# Reading the interface of a minibinder for a bacterial histidine phosphatase

Our starting design is a helical minibinder of 70 residues, set against a bacterial protein of the histidine phosphatase family.

Target sequence: MKRLILIRHAKAEPAEKANTRDVDRALSPRGQRDAQRMGQWLGGIIPSVDRVIASPARRTRETAEELMRFWQPVPPAIEYVDRLYLPSLDEVWAVIWSFEPVWETVALIGHNPSISELRDALTGTAHAPMPTCAIAVLRCQASSWAHVLPQRCSIEHYRTPAES

Starting binder: MREEVERLFREAKGDPDLIRSRARELYEKYGEEVLEPLAEMVRRLLREAGDDEERKREIYSIRLHELVTR

Predicted starting complex, target first:
């Protein structure tokens, strides 16, 4: 049984306001507060994860940093994967296939639309797109990450910052 | 079956298109049982690539999950 925690990065400053490259956009103050609140909630229900896998974008890194405050005293290792920056759904799936078999619980921090599409494909249900900083905790009926297949997962927990 | 997977990757010499087409043949023969051995070989390729981001992008383009989604 694998647990995949899908996280859309928290709210970022618009590129034109920050006058920066898209990849370098920082979290807004609202995004920082959302990430802190969502991290507190997530750490309360899932006290540890084996690995955090994230897009290298600044907004996903900063989201990860806020969430990791709530997996102490031994925070998980985090890996940034270039292929997760604004990927297609297929590209996210390929990364999941590469996860180490010994990892049981992995948090993946990425971007829409692919993060929402992945949730829907794995659960076999269509829902509203995940807003920024939304977190979907999936339980997957799989013995390995290569067996995390369409319609083989269910939503164990789902929360958005508007509800917290 | 594991020997066939290892031979596939050895003979393909890291070519994503060749790996994908031959992996389809193994999937037709063994079904879902072959998915983890295939994934293990992809993980080995990624480890061998180290910090070579262009090479890692090529390896991810193998997209073996398509064996079961398409």
């Amino acid at each position: 049984m694998k647990r995949l925690i899908l996280i859309r990065h928290a709210k970022a400053e618009p590129a034109e306001k920050a006058n920066t490259r898209d990849v370098d956009r920082a979290l807004s103050p609202r995004g920082q507060r959302d990430a802190q609140r969502m991290g507190q909630w997530l750490g309360g229900i899932i006290p540890s994860v084996d690995r955090v896998i994230a897009s290298p974008a600044r907004r996903t890194r900063e989201t990860a940093e806020e969430l990791m405050r709530f997996w102490q005293p031994v925070p998980p290792a985090i890996e940034y994967v270039d292929r997760l920056y604004l990927p297609s759904l297929d590209e996210v799936w390929a990364v999941i296939w590469s996860f180490e078999p010994v990892w049981e619980t992995v948090a993946l921090i990425g971007h829409n639309p692919s993060i929402s599409e992945l949730r829907d494909a794995l659960t076999g249900t269509a829902h509203a797109p995940m807003p920024t900083c939304a977190i979907a905790v999936l339980r997957c009926q799989a013995s390995s990450w290569a067996h995390v297949l369409p319609q083989r997962c269910s939503i164990e927990h789902y929360r958005t910052p508007a509800e917290s | 079956m594991r020997e066939e997977v290892e031979r596939l990757f050895r003979e393909a010499k890291g070519d994503p298109d060749l790996i994908r087409s031959r992996a389809r043949e193994l999937y037709e023969k063994y079904g879902e049982e072959v998915l983890e051995p295939l994934a293990e070989m992809v993980r080995r390729l990624l480890r061998e690539a180290g910090d070579d981001e262009e090479r890692k992008r090529e390896i991810y383009s193998i997209r073996l999950h398509e064996l079961v989604t398409r």

Every structure here is a prediction, and every change in binding is a computer model's judgment of it, not a measurement. Residues named below belong to the binder if numbered up to 70, and otherwise to the target.

The binder's helix 3 runs past Trp97 and the target loops carrying Glu100 and His147. Helix 4 sets Tyr60 against Val81, Arg83, Ala94 and Val95. The following loop and helix 5 face Asp90, Trp93 and Trp97. Each trial mutates the best design so far, called the parent.

## Helix 3 and the loop before helix 5

Trial 1 changes arginine 43 to leucine and arginine 63 to alanine. Arg43 lies against Ser98, Glu100 and Pro101, and Arg63 against Asp90. The pair is predicted to weaken binding greatly, and the model cannot place the variant reliably. Both mutations remove positive charge near target acids, so either could be responsible.

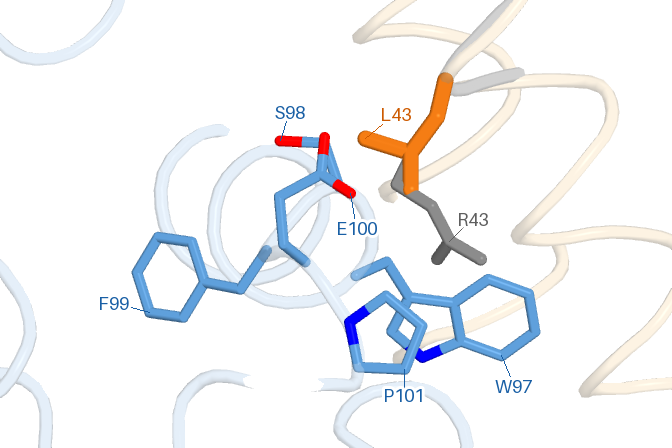
Arginine 43 to leucine near Ser98, Glu100 and Pro101, overlaid on the parent's pose, with the old side chain gray, the new one orange and target residues blue. Each close-up shows one of several predicted models, with close polar atoms joined by dashes; the text goes by what most predictions agree on, which may be fewer bonds.

Trial 2 changes leucine 64 to proline, where the loop rests on Trp97. Predicted affinity rises sharply, and this variant becomes the parent. Proline keeps the Trp97 contact, while Thr69 leaves Trp93. With no contact gained, a plausible explanation is that proline's ring restricts the backbone and holds the loop in a suitable shape.

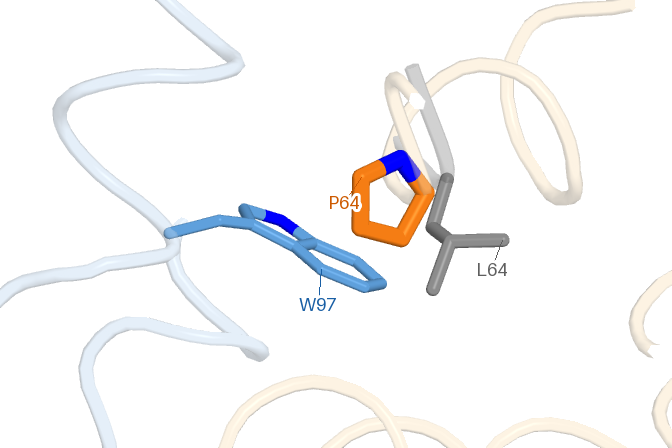
Leucine 64 to proline, beside Trp97.

## The surface around Trp97 and the neighboring helix

Trial 3 changes leucine 35 to valine and histidine 65 to tyrosine. Leu35, in helix 3, touches Trp97. His65, opening helix 5, hydrogen bonds to Asp90 and meets Trp93, Ala94 and Trp97. The modelled complex is much less tight than the parent's. Val35 adds Ala146 and His147, and Tyr65 keeps the histidine's contacts except the bond to Asp90's side chain. Glu32, however, loses its hydrogen bond to His147 and its salt bridge with Arg152. Helix 3 may have shifted, though we cannot say through which mutation.

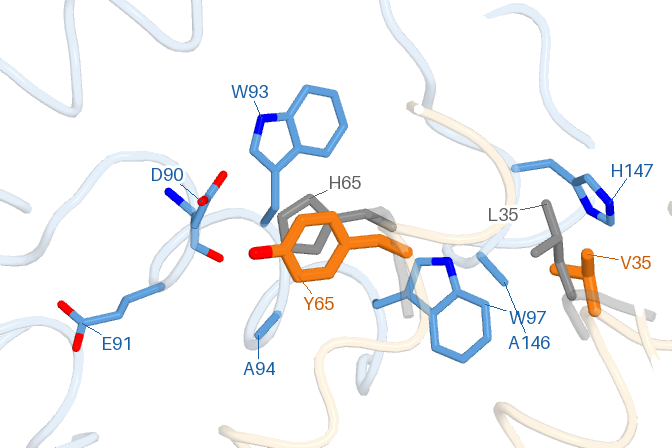
Leucine 35 to valine and histidine 65 to tyrosine, with Asp90, Trp93, Trp97 and His147.

Trial 4 changes glutamate 36 to tyrosine, at a helix 3 position that hydrogen bonds to Ser144. This is predicted to weaken binding severely. No dependable pose emerges, but a bulky ring may fit poorly against this target loop.

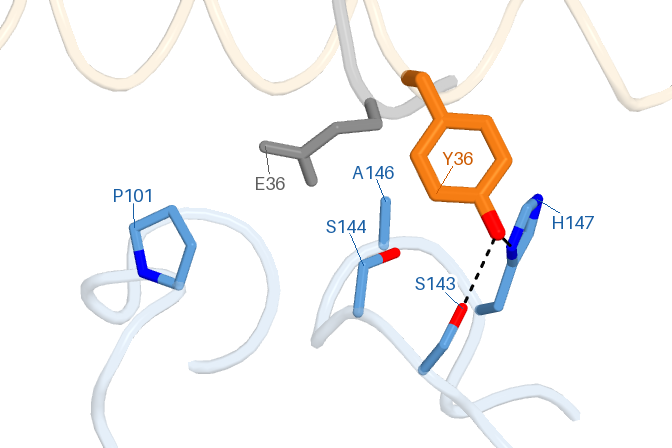
Glutamate 36 to tyrosine, near Pro101, Ser144 and His147.

Trial 5 changes tyrosine 60 to asparagine, replacing the ring that covers Val81, Arg83, Ala94 and Val95. Computed affinity falls below the parent's. Asn60 hydrogen bonds to Arg83 but reaches none of the others. Glu53 and Arg57 also move away from like charges on the target. These apparent benefits probably cannot repay the lost hydrophobic packing.

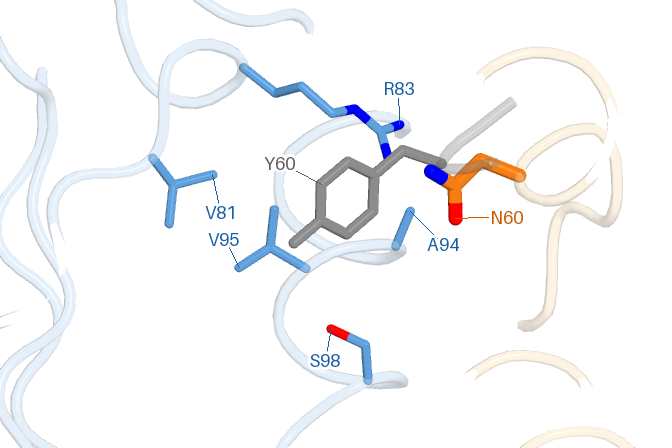
Tyrosine 60 to asparagine, with Val81, Arg83, Ala94 and Val95.

Trial 6 changes alanine 39 to tyrosine and histidine 65 to tryptophan. Both old residues touch Trp97, and His65 also meets Asp90, Trp93 and Ala94. The variant is expected to bind far less tightly, and its placement is uncertain. Either larger ring could crowd Trp97.

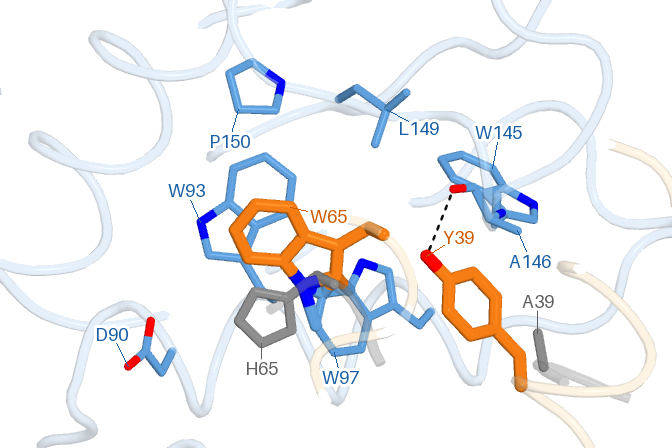
Alanine 39 to tyrosine and histidine 65 to tryptophan, around Asp90, Trp93 and Trp97.

Trial 7 changes proline 16 to valine and arginine 63 to glutamine. Pro16, in helix 2, has no lasting target contact, and Arg63 now only grazes Ala94. Together they strengthen predicted binding, and both carry forward. Val16 stays off the interface, while Gln63 brushes Asp90, Ala94 and Trp97. Elsewhere, Glu32 and Leu35 reach Leu149, and Leu35 gains a backbone hydrogen bond with Trp97. The binder may sit slightly differently, but neither mutation can be credited alone.

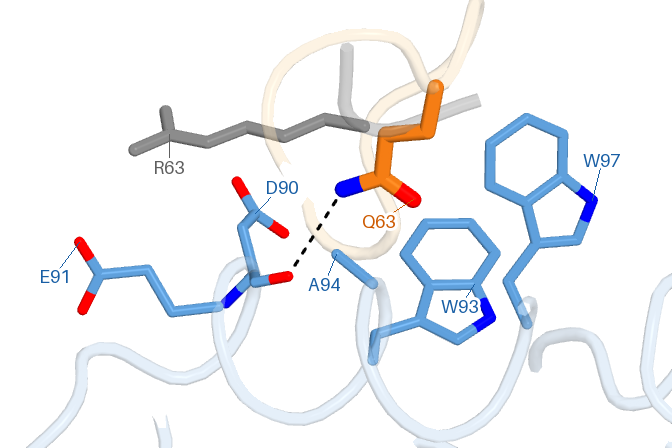
Arginine 63 to glutamine, near Asp90, Ala94 and Trp97.

## Helix 3 and the target's loops

Trial 8 changes glutamate 36 to arginine and arginine 43 to phenylalanine. In this parent, Glu36 lightly touches Pro101, Ser144, Ala146 and His147. Arg43 lies along Ser98, Glu100 and Pro101 and hydrogen bonds to the Phe99 backbone. Predicted affinity drops steeply, with no trustworthy pose. Phenylalanine's side chain cannot make that bond, and the longer, oppositely charged residue at 36 may add to the cost.

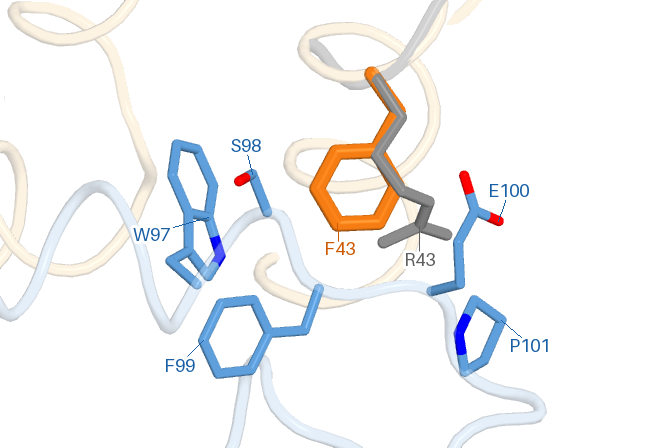
Arginine 43 to phenylalanine, superimposed on the parent's pose beside Ser98, Phe99, Glu100 and Pro101.

Trial 9 changes leucine 35 to tyrosine. The leucine touches Leu149 and has a backbone hydrogen bond with Trp97. The modelled complex is much looser. Tyr35 contacts His147 and Leu149 but loses that bond, suggesting that the ring keeps helix 3 from settling against the target.

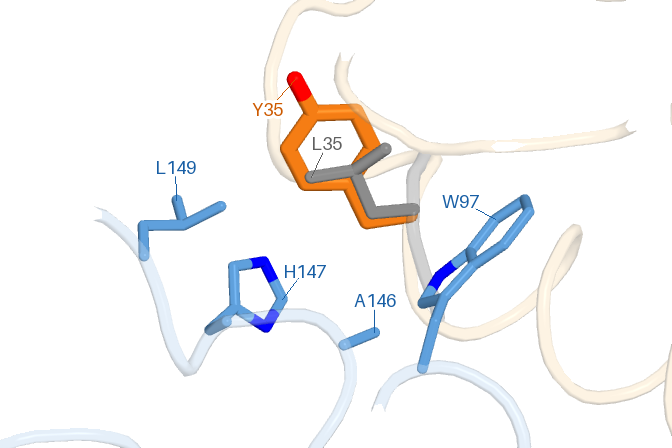
Leucine 35 to tyrosine, among Trp97, Ala146, His147 and Leu149.

## Helix 5 and its surroundings

Trial 10 changes glutamate 33 to aspartate and glutamate 66 to isoleucine. Glu33 makes no regular target contact, while Glu66 sits near the similarly charged Asp90. Predicted binding is essentially unchanged, so the parent stays. Asp33 remains clear of the target, Ile66 leans on Asp90, and Thr69 reaches Pro150. Perhaps water already screens the repulsion between the acids, leaving little to gain.

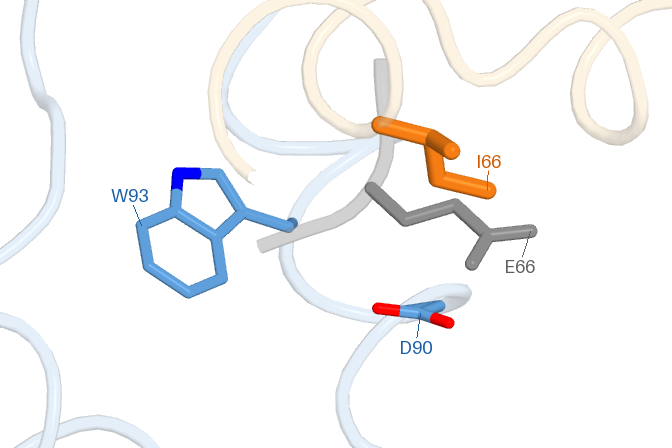
Glutamate 66 to isoleucine, near Asp90 and Trp93.

Trial 11 changes isoleucine 62 to glutamate and leucine 67 to glutamate. Ile62, in the loop, skims Trp97, and Leu67 has no consistent target contact. Computed affinity falls far below the parent's, and the model finds no convincing arrangement. Charges may be costly near the tryptophans, or may disturb the binder's own packing.

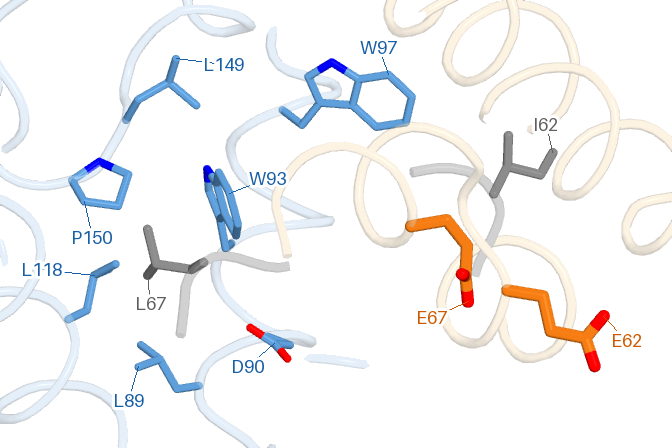
Isoleucine 62 to glutamate and leucine 67 to glutamate, laid over the parent's pose near Asp90, Trp93 and Trp97.

Trial 12 changes arginine 43 to glutamine and leucine 67 to phenylalanine. Arg43 spans Ser98 to Pro101, while Leu67 is still off the interface. The variant is expected to bind much less tightly. Gln43 keeps Ser98 and the Phe99 hydrogen bond but loses Glu100 and Pro101, and Phe67 finds no stable partner. Glu36 gains contact with Ser144 and His65 with Ala94, but Leu35 loses its bond with Trp97. Arginine's reach and charge may matter, although Phe67 could share the blame.

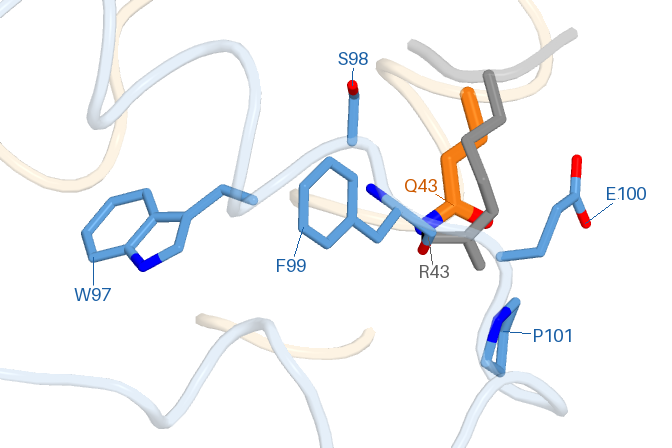
Arginine 43 to glutamine, with Ser98, Phe99, Glu100 and Pro101.

Trial 13 changes histidine 65 to proline and leucine 67 to isoleucine. His65 now rests on Trp93, and Leu67 holds no target contact. The pair strengthens predicted binding and becomes the parent. Pro65 meets Trp97, Ile67 meets Trp93 and Pro150, and Pro64 adds Trp93. Ile62 gains a backbone hydrogen bond with Trp97 as Leu35 loses its own, and Glu53 leaves Asp82. Proline suits the start of a helix, and the two mutations together seem to fit this segment around both tryptophans.

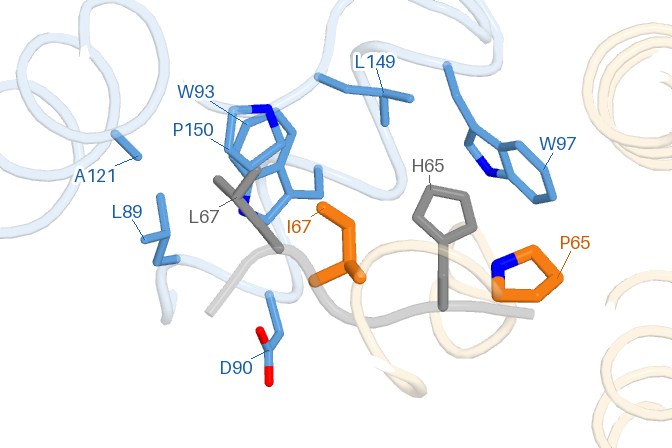
Histidine 65 to proline and leucine 67 to isoleucine, with Trp93, Trp97 and Pro150.

## The target's central helix and the loop beyond it

Trial 14 changes glutamine 63 to arginine, at the loop position touching Asp90. Predicted affinity stays about level, and the parent keeps Gln63. Arg63 forms a salt bridge with Asp90 and adds Ala94. An exposed charge pair often gains little, because both partners give up contact with water. The tie also cautions against crediting glutamine for trial 7.

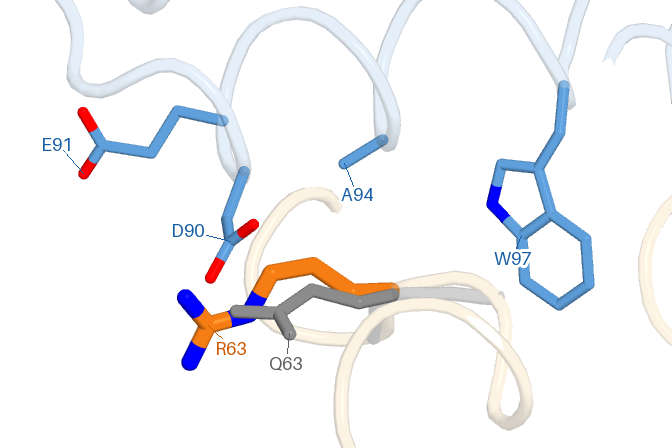
Glutamine 63 to arginine, near Asp90 and Ala94.

Trial 15 changes alanine 39 to methionine and proline 64 to histidine. Both old residues contact Trp97, and Pro64 also touches Trp93. The complex is predicted to be far weaker, and its geometry is unresolved. Methionine may crowd Trp97, and histidine gives up proline's rigidity; either could account for the loss.

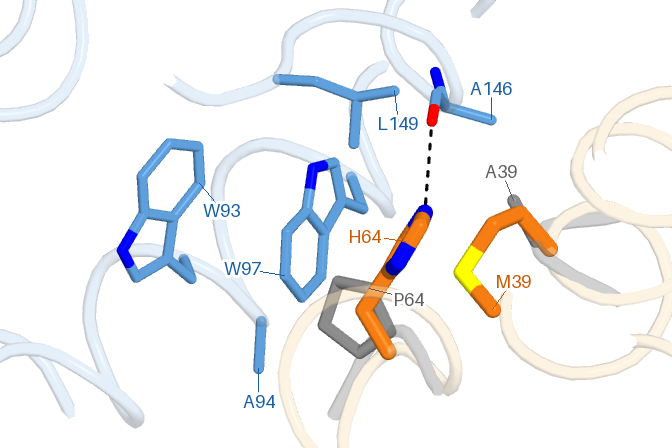
Alanine 39 to methionine and proline 64 to histidine, around Trp93 and Trp97.

Trial 16 changes arginine 43 to histidine and tyrosine 60 to glutamate. Arg43 holds the stretch from Ser98 to Pro101, and Tyr60 covers the patch around Val95. The pair greatly weakens predicted binding and leaves no credible pose. Histidine lacks arginine's reach, and glutamate brings charge to a largely nonpolar patch, so both may contribute.

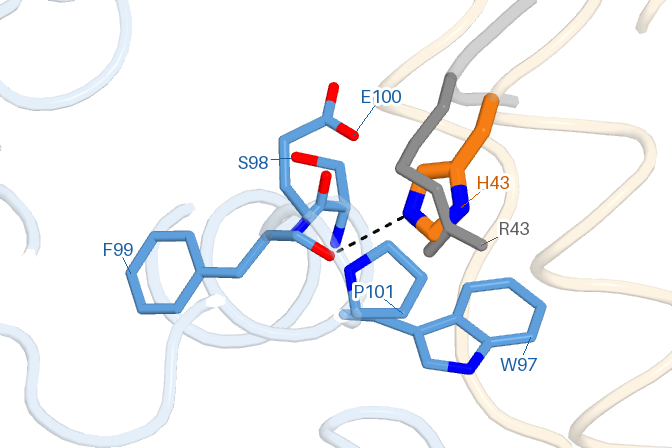
Arginine 43 to histidine, beside Ser98, Phe99, Glu100 and Pro101.

Trial 17 changes arginine 43 to leucine and arginine 70 to leucine. Arg43 retains its contacts around Glu100, while the terminal Arg70 no longer has a regular partner on the target. Computed affinity is much lower, and the binder cannot be positioned with confidence. Losing Arg43 is the likelier cause, since every variant lacking it fares badly, although it is never changed alone.

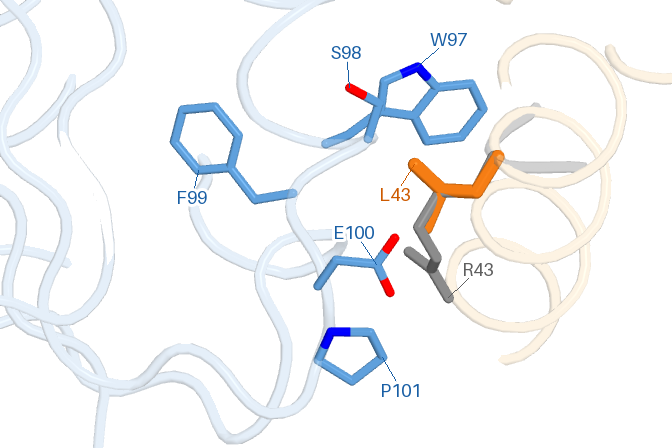
Arginine 43 to leucine, overlaid on the parent's pose near Ser98, Phe99, Glu100 and Pro101.

## The whole interface

The best design comes from trial 13. It carries proline 16 to valine, arginine 63 to glutamine, leucine 64 to proline, histidine 65 to proline and leucine 67 to isoleucine. Its interface is modelled with confidence, and it is predicted to bind far better than the starting design.

Final binder: MREEVERLFREAKGDVDLIRSRARELYEKYGEEVLEPLAEMVRRLLREAGDDEERKREIYSIQPPEIVTR

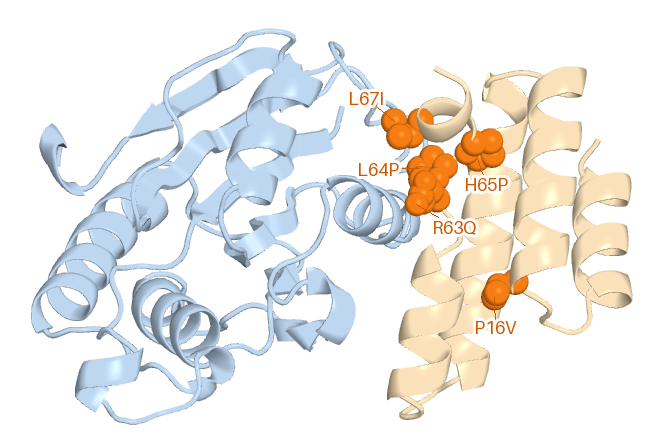
The final complex, with the target pale blue, the binder pale orange and the side chains that differ from the start as orange spheres.

The predictions favor compact, nonpolar side chains around the target's Trp93 and Trp97. Leu38, Ala39 and Val42 meet Trp97 from helix 3, while Ile62 offers it a backbone hydrogen bond. Pro64 has the clearest individual support, and Pro65 and Ile67 help as a pair.

On either side, the predictions favor the aromatic Tyr60 over Val81, Ala94 and Val95, and the long, positive Arg43 along Ser98 to Pro101. Polar contacts complete the rim: Glu32 with His147 and Arg152, Glu36 with Ser144, Arg47 with Glu100, and Arg57 with Asp82. Adjusting charge near Asp90, at position 63 or 66, appears to gain little.

The model disfavors tyrosine at 35 or 36 and a small polar residue at 60. On the less certain evidence of paired mutations, it also argues against replacing Arg43, enlarging Ala39, placing larger rings at 65, or putting acids at 62 and 67.